The target is a DUF3168 domain-containing protein from Pseudomonas.

Target sequence: MSRSLCLTREYLGVTTRIECAVLPLAGDQGLWTLICIAGMSARQPSAIKAQGPFHGPLVVEEILDEIAESLAGQGYGACNEPLIWRVHAQAELRRLNGDSGHSRVVHLSWPES

Starting antibody Fv, with the heavy and light chains each numbered sequentially: VH: QVQLVQSGAEVKKPGASVKVSCKASGYTLRHYNINWVRQAPGQGLEWMGDIHMYLGETQYDKKFQGRVTMTRDTSISTAYMELSRLRSDDTAVYYCARKGLYLGIFDKKGVWGQGTTVTVSS VL: DIQMTQSPSFLSASVGDRVTITCRASQGISIFLAWYQQKPEKAPKRLIYAASTLQSGVPSRFSGSGSGTEFTLTISSLQPEDFATYYCQQDKSNRLTFGQGTKLEIK

Predicted complex (target, then binder):
């Protein structure tokens, strides 16, 4: 199961949501990406960014931990809700796998959990 | 306070190399990139490439591929940019700038070095 | 590669004026756009990041707006210290691409 993170912050009646996921890239070369998605809760995301490629998942998990610490300092708290932007994360992952110089055509799927 | 402090001005002849340093201080996160950007006299800002300070991985703009080498020394939090086979049109101010590896919407600190003037003249 | 185009390249204005500078990306960059101010012989200074977030310590007369491909920087009441060159910069693609700059001069 890939690591994921959901954080929310309520400010002036608006809930901002950030979802991040640690995902393997296609090509079975041990390359990984971090996909982060932000927006207002219950709406389409306003920002999607992928970072990488990274060699192995552990460095990506360290980056995710630093992001969580930084966001906690900005008033974000953990959310226990299911991820709401899985489709957007999957679409970005397909773009990376089809668009990059590290791509070999390999099927990837979003973790079901 | 996060700071980037660069090495001093350089005067070089065509065909030589130059190596500019960029020392980071006041920054506790391990995962960030140092970007190199140059500006010729009277011109705009031109991105040259970056280096991941922890991993050492590099990305170079096509224009500089084959002439630029970016390295770092993690023990002193210092990045280096070396440009070889200098030409007169490499005369510029060279800047380093920090970029974190997360969504820019929470990157509250935009930090640039003071710039290093490199003059290439015969 | 993502291309950033600023308009206008040159702007002449008086103290107290409201000025607007625009930046267009060749493809969608979401909100991953920053605005920089640069004075002669100084490093660029970031004014705005994430399209509309004001950098700490930057006067409130500066504001940014936009998303996707079109972005604006607005100075609501121009001050003498605001005469400088302004750059937009994207980081959606994990490389920094700058607009060509807008030189703002005193009329």
């Amino acid at each position: 199961m890939s690591r994921s993170l959901c954080l929310t912050r309520e400010y002036l009646g608006v809930t901002t949501r950030i979802e991040c996921a640690v995902l393997p890239l296609a090509g079975d070369q041990g390359l990984w990406t971090l996909i982060c998605i932000a927006g207002m809760s219950a709406r389409q995301p306003s920002a999607i960014k992928a970072q990488g490629p990274f060699h192995g998942p552990l460095v990506v998990e360290e980056i995710l931990d630093e992001i969580a610490e930084s966001l906690a300092g900005q008033g974000y708290g953990a959310c226990n809700e299911p991820l709401i932007w899985r489709v957007h994360a999957q679409a970005e992952l397909r773009r990376l796998n089809g668009d990059s110089g590290h791509s070999r055509v390999v099927h990837l799927s979003w973790p079901e959990s | 306070q996060v700071q980037l402090v660069q090495s001093g001005a350089e005067v070089k002849k065509p065909g030589a190399s130059v190596k500019v340093s960029c020392k980071a201080s006041g920054y506790t996160l391990r995962h960030y990139n140092i970007n190199w950007v140059r500006q010729a006299p009277g011109q705009g800002l031109e991105w040259m490439g970056d280096i991941h300070m922890y991993l050492g991985e590099t990305q170079y703009d096509k224009k500089f591929q084959g002439r630029v080498t970016m390295t770092r020394d993690t023990s002193i939090s210092t990045a280096y940019m070396e440009l070889s086979r200098l030409r007169s049109d490499d005369t510029a101010v060279y800047y380093c700038a920090r970029k974190g590896l997360y969504l820019g919407i929470f990157d509250k600190k935009g930090v640039w070095g003071q710039g290093t003037t490199v003059t290439v003249s015969s | 590669d993502i291309q950033m185009t600023q308009s206008p390249s040159f702007l002449s204005a008086s103290v107290g004026d409201r000025v607007t500078i625009t930046c267009r990306a060749s493809q969608g960059i979401s909100i991953f756009l920053a605005w920089y101010q640069q004075k002669p012989e100084k490093a660029p200074k970031r004014l705005i990041y994430a399209a509309s977030t004001l950098q700490s310590g930057v006067p409130s007369r500066f504001s940014g707006s936009g998303s996707g491909t079109e972005f604006t920087l607005t100075i609501s009441s121009l001050q003498p210290e605001d005469f400088a060159t302004y750059y937009c910069q994207q980081d959606k693609s994990n490389r920094l691409t700058f607009g060509q700059g807008t030189k703002l001069e005193i009329k």

The structures and binding effects described here, however plausible, were computed rather than measured.

The first round tried light N94Y, where the asparagine in CDR-L3 only grazed target K49. Once the edit was made, the predicted interaction stayed about as strong as in the starting design, which remained the current lead. The tyrosine lay against target A50, Q51, G52, P53 and L96, and light K92 gained a salt bridge to target E92. However, heavy F106 lost a backbone hydrogen bond to target Q74, which may have offset the added contact.

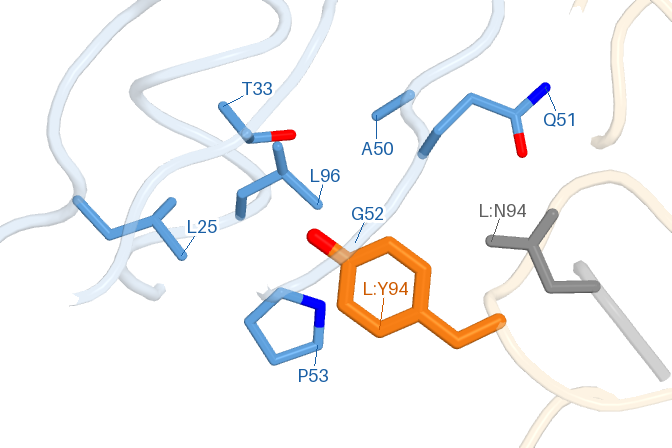
Light N94Y near target A50, Q51, G52 and P53, with the old side chain gray, the new one orange and target residues blue. These views use one predicted model apiece and draw its polar contacts as dashes; the text follows the consensus of the predictions, so the two can differ.

Round 2 made heavy R30H in CDR-H1. The arginine formed a salt bridge with target E62 and a backbone hydrogen bond to target E66. The predicted binding outcome, compared with the current lead, was a loss. The variant could not be placed reliably on the target. Histidine is shorter and mostly uncharged, so it probably could not sustain the salt bridge.

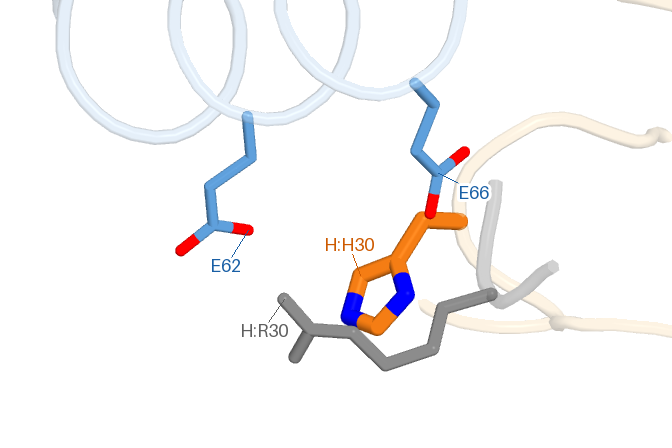
Heavy R30H laid onto the earlier design's pose, beside target E62 and E66.

Round 3 tested light D91W, replacing a CDR-L3 aspartate that held target K49 through a salt bridge and a backbone hydrogen bond. The edit was predicted to disfavor binding. No dependable pose emerged, but a bulky, neutral ring would be expected to leave the lysine without its charge partner.

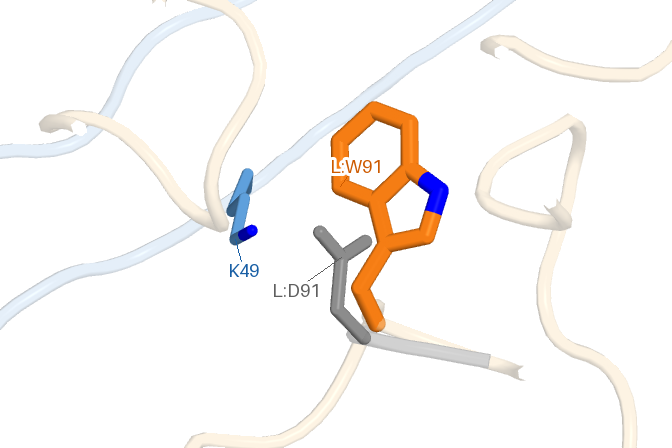
Light D91W superimposed on the earlier design's pose, with target K49.

Round 4 brought heavy F106L to CDR-H3, where the phenylalanine rested on target I18 and L71 and made a backbone hydrogen bond to target Q74. With the edit made, modelled binding was essentially preserved, and the current lead stood. Leucine kept the L71 contact and the hydrogen bond but lost I18, suggesting that a smaller hydrophobic side chain sufficed here.

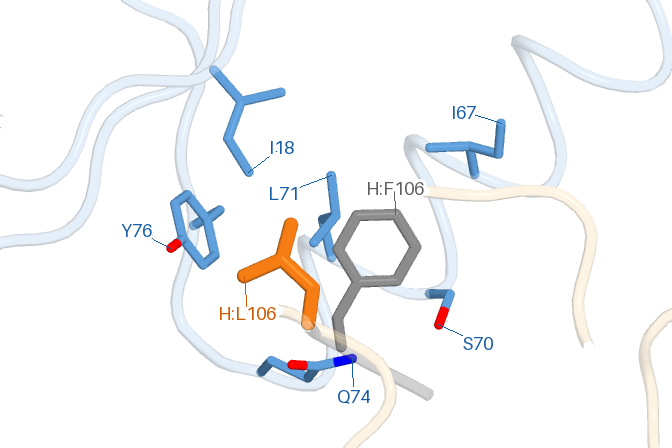
Heavy F106L among target I18, I67, L71 and Q74.

In round 5, heavy H31F replaced a CDR-H1 histidine that hydrogen-bonded to target E62 and touched target I63. Against the current lead, the computed result was a loss of binding. The variant's placement was uncertain. Phenylalanine has no polar group to offer, and may have suited this acidic stretch of helix poorly.

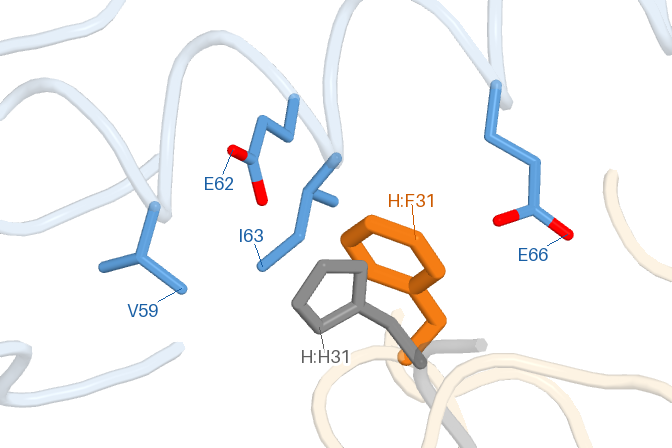
Heavy H31F facing target V59, E62, I63 and E66.

Round 6 combined heavy L29K/F106L. Heavy L29 in CDR-H1 leaned on target E66, while heavy F106 contacted target I18, L71 and Q74. The pair was predicted to favor binding, and both edits entered the current lead. The lysine kept the contact with target E66 and added a salt bridge to E69. The new leucine met target I67 and L71, without the hydrogen bond to Q74. Since F106L alone had been neutral in the same background, the gain probably arose from adding a positive charge beside the glutamates.

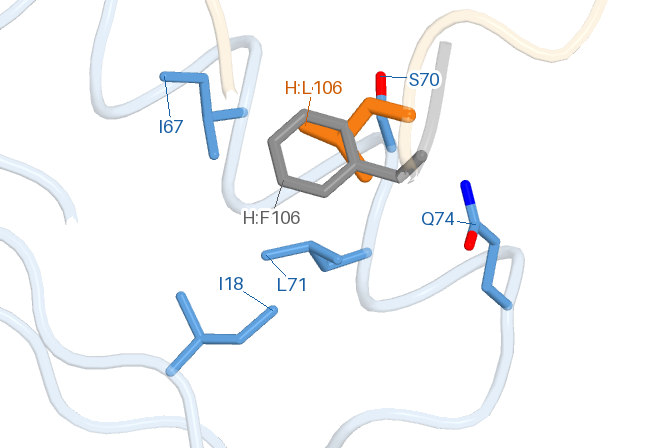
Heavy F106L, one of the paired edits, with target I18, I67, L71 and Q74.

Round 7 turned to light F32L in CDR-L1, where the ring sat against target I48 and K49. Once this edit was made, the predicted interaction was strengthened, and it was carried forward. The leucine touched target A47 and K49, light I31 gained packing and a backbone-to-backbone hydrogen bond with target S46, and heavy L106 reached target I18. Hydrogen bonds from heavy Y102 to target Q51 and from light S30 to target S46 disappeared, as did the contact of heavy K108 with target Q74. The smaller side chain may have let CDR-L1 settle closer to the target strand.

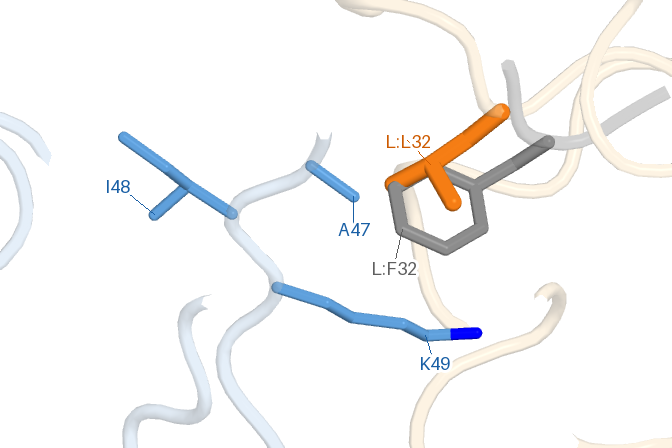
Light F32L alongside target A47, I48 and K49.

Round 8 tried heavy H31W. In the current lead, the histidine hydrogen-bonded to target E62, touched I63 and E66, and made a backbone hydrogen bond to E66. The predicted outcome relative to that lead was a large loss. No trustworthy structure resulted, but together with H31F this suggested that larger, more hydrophobic rings fitted the site badly.

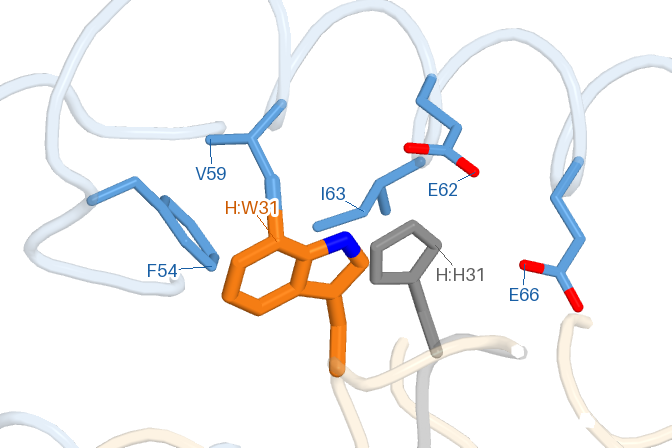
Heavy H31W near target E62, I63 and E66.

Round 9 made light S30Y, at a CDR-L1 serine that by now only brushed target S46, A47 and I48. The edit favored modelled binding and joined the current lead. Tyrosine packed against those same residues, and heavy K108 regained target Q74, although light K92 lost a hydrogen bond to the backbone of target I48. The ring probably covered strand surface that serine was too small to reach.

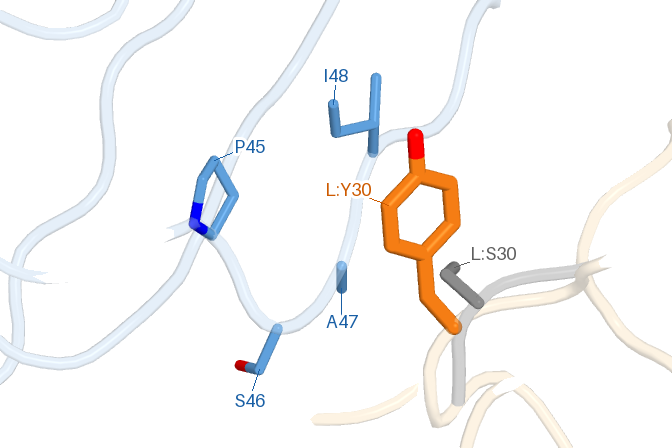
Light S30Y beside target P45, S46, A47 and I48.

Round 10 paired light L32I/S93D. The leucine contacted target A47, and the CDR-L3 serine lay at the fringe of target K49. With both edits in place, the predicted interaction was about the same as in the current lead, and neither was kept. Isoleucine touched target A47 and K49, while the aspartate found no stable partner. Light N94 gained hydrogen bonds to target K49 and Q51, and light K92 to the backbone of target I48, but heavy L103 lost target I37. The extra hydrogen bonds brought no evident net benefit.

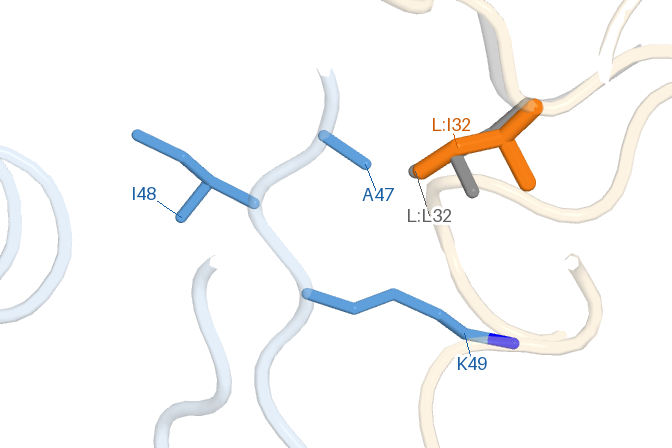
Light L32I with target A47, I48 and K49.

Round 11 tested heavy L55F in CDR-H2, where leucine nestled against target F54 and V59. The computed binding outcome, set against the current lead, was a loss. Phenylalanine touched the same residues, so the contacts did not explain the result.

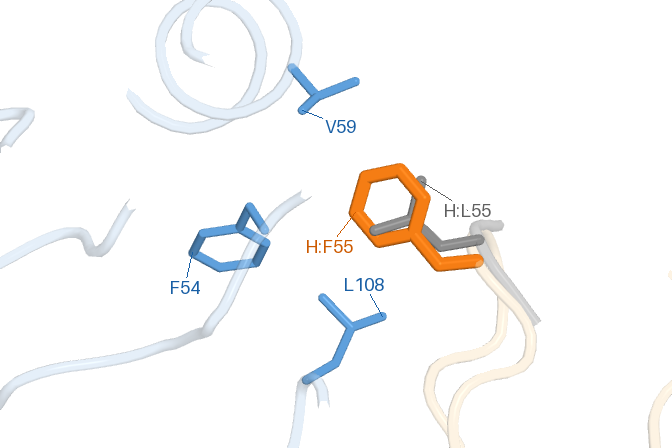
Heavy L55F next to target F54 and V59.

Round 12 made heavy R30D/light Y30R. The arginine bridged to target E62 and made a backbone hydrogen bond to E66, and the tyrosine covered target S46, A47 and I48. Together, the edits were predicted to disfavor binding strongly. The complex could not be modelled with confidence. Repulsion between aspartate and target E62 and the loss of aromatic packing were both plausible causes, but their shares could not be separated.

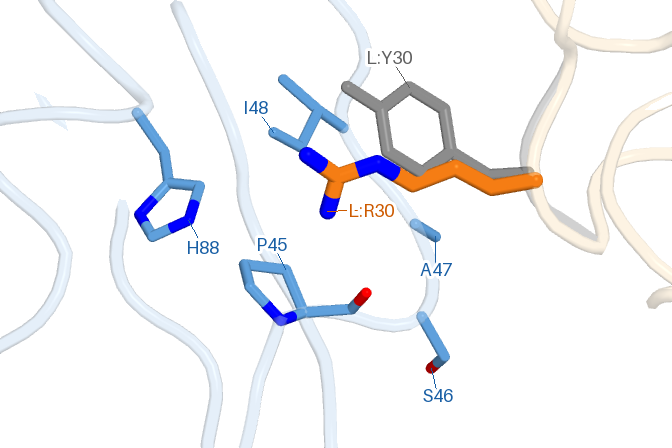
Light Y30R overlaid on the earlier design's pose, near target S46, A47 and I48.

In round 13, light I31V shortened a CDR-L1 residue that touched target S46 and shared a backbone-to-backbone hydrogen bond with it. After the edit, predicted binding was preserved, and the current lead stayed as it was. Valine kept both interactions, probably because neither needed the extra carbon of isoleucine.

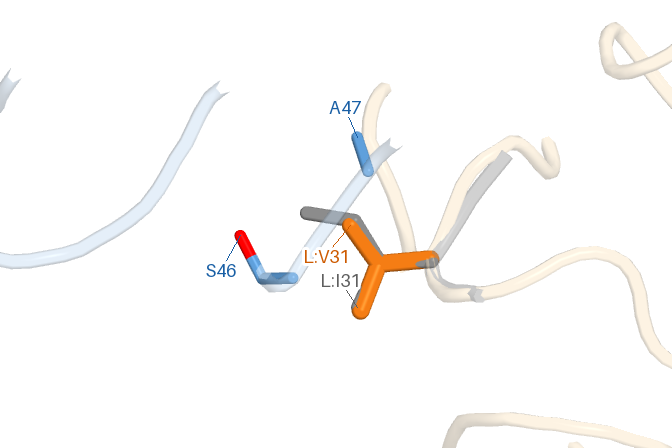
Light I31V beside target S46 and A47.

Round 14 combined light Y30A/S93D. The tyrosine lay along target S46, A47 and I48, and the serine scarcely reached target K49. Compared with the current lead, the predicted outcome was a loss. Alanine only skimmed target S46 and A47, and the aspartate again made no lasting contact. Hydrogen bonds appeared from heavy H31 to target E62 and from light N94 to target K49, while heavy L103 lost target I37. Removal of the ring was a likely cause given round 9, although Y30A was not tested alone.

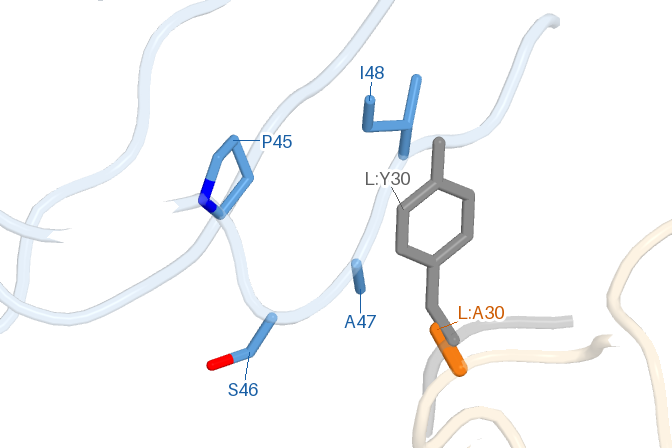
Light Y30A with target P45, S46, A47 and I48.

Round 15 tried light D91S, at the aspartate still joined to target K49 by a salt bridge and a backbone hydrogen bond. The edit was computed to disfavor binding by a wide margin, and no reliable pose was found. Because small serine had fared poorly as well as bulky tryptophan, the missing charge seemed a better explanation than crowding alone.

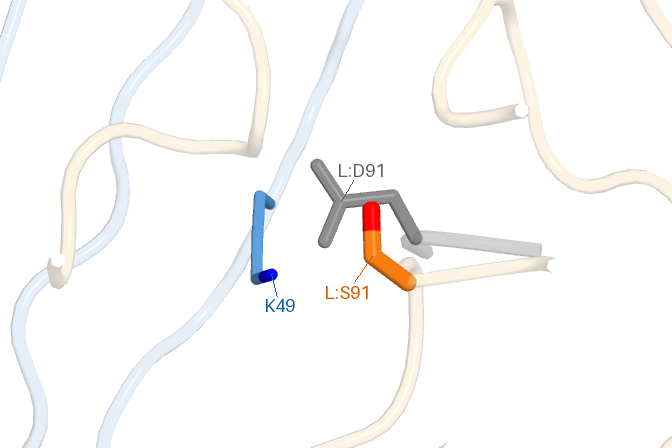
Light D91S placed on the earlier design's pose, with target K49.

Round 16 made heavy L103P/K108P in CDR-H3. The leucine packed across target C36, I37, A38, I48 and K49, and the lysine rested on target Q74. Once these edits were made, the predicted interaction was severely undermined. The binding geometry was left unresolved. Proline restricts the backbone and removes its amide hydrogen, so the pair may have distorted the loop as well as removing packing, and neither edit could be blamed individually.

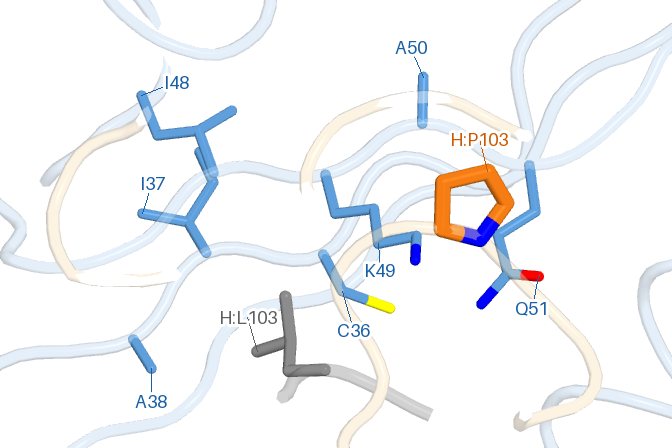
Heavy L103P laid onto the earlier design's pose, among target C36, I37, A38, I48 and K49.

Round 17 tested light D91E, lengthening the salt-bridge partner of target K49 by one carbon while keeping its charge. The predicted outcome against the current lead was a large loss. The binder shifted on the target, and glutamate held no consistent contact. Taken with the tryptophan and serine variants, this implied that the position needed both the charge and the reach of aspartate.

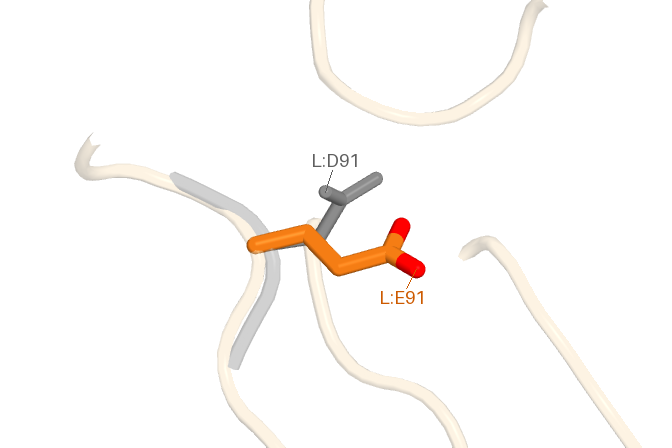
Light D91E with the old binder laid onto the new pose, where no target residue was close enough to be drawn.

The best design overall was the lead established in round 9, carrying heavy L29K/F106L and light S30Y/F32L. Its predicted binding was far better than that of the start, and its interface was modelled with confidence.

Best design: VH: QVQLVQSGAEVKKPGASVKVSCKASGYTKRHYNINWVRQAPGQGLEWMGDIHMYLGETQYDKKFQGRVTMTRDTSISTAYMELSRLRSDDTAVYYCARKGLYLGILDKKGVWGQGTTVTVSS VL: DIQMTQSPSFLSASVGDRVTITCRASQGIYILLAWYQQKPEKAPKRLIYAASTLQSGVPSRFSGSGSGTEFTLTISSLQPEDFATYYCQQDKSNRLTFGQGTKLEIK

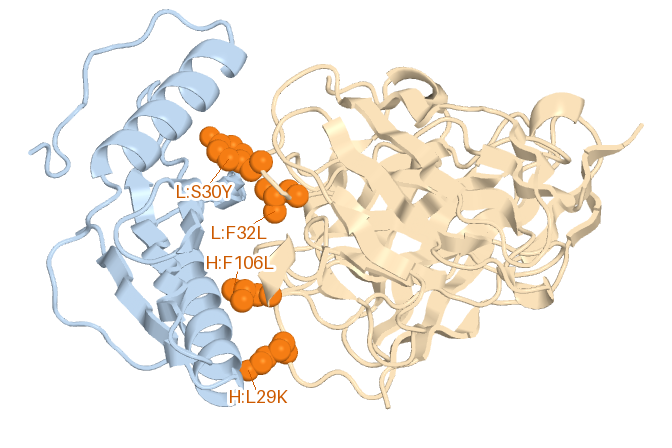
The whole final complex, with the target pale blue, the binder pale orange and the side chains that differ from the start as orange spheres.

The predictions favored a binder that met the target's acidic helix with basic and polar side chains: lysine at heavy 29 for target E69, arginine at heavy 30 for target E62, and histidine at heavy 31 beside target E62, I63 and E66. On the light chain, they favored aspartate specifically at position 91, paired with target K49.

Hydrophobic packing carried much of the remaining modelled interface. Heavy L103 spanned the target strands around C36 and I48, heavy L101 and Y102 met target I63 and I67, and heavy L55 covered target F54 and V59. The preferred size depended on the site. Tyrosine did better than serine at light 30, along target S46 to I48, whereas leucine did better than phenylalanine at light 32 and heavy 55. Heavy 106 accepted leucine or phenylalanine, light 31 isoleucine or valine, and light 94 asparagine or tyrosine.

The predictions argued against replacing light D91, even with glutamate, against removing the positive charge at heavy 30, and against larger rings at heavy 31. On the evidence of paired edits only, they also discouraged prolines at heavy 103 and 108.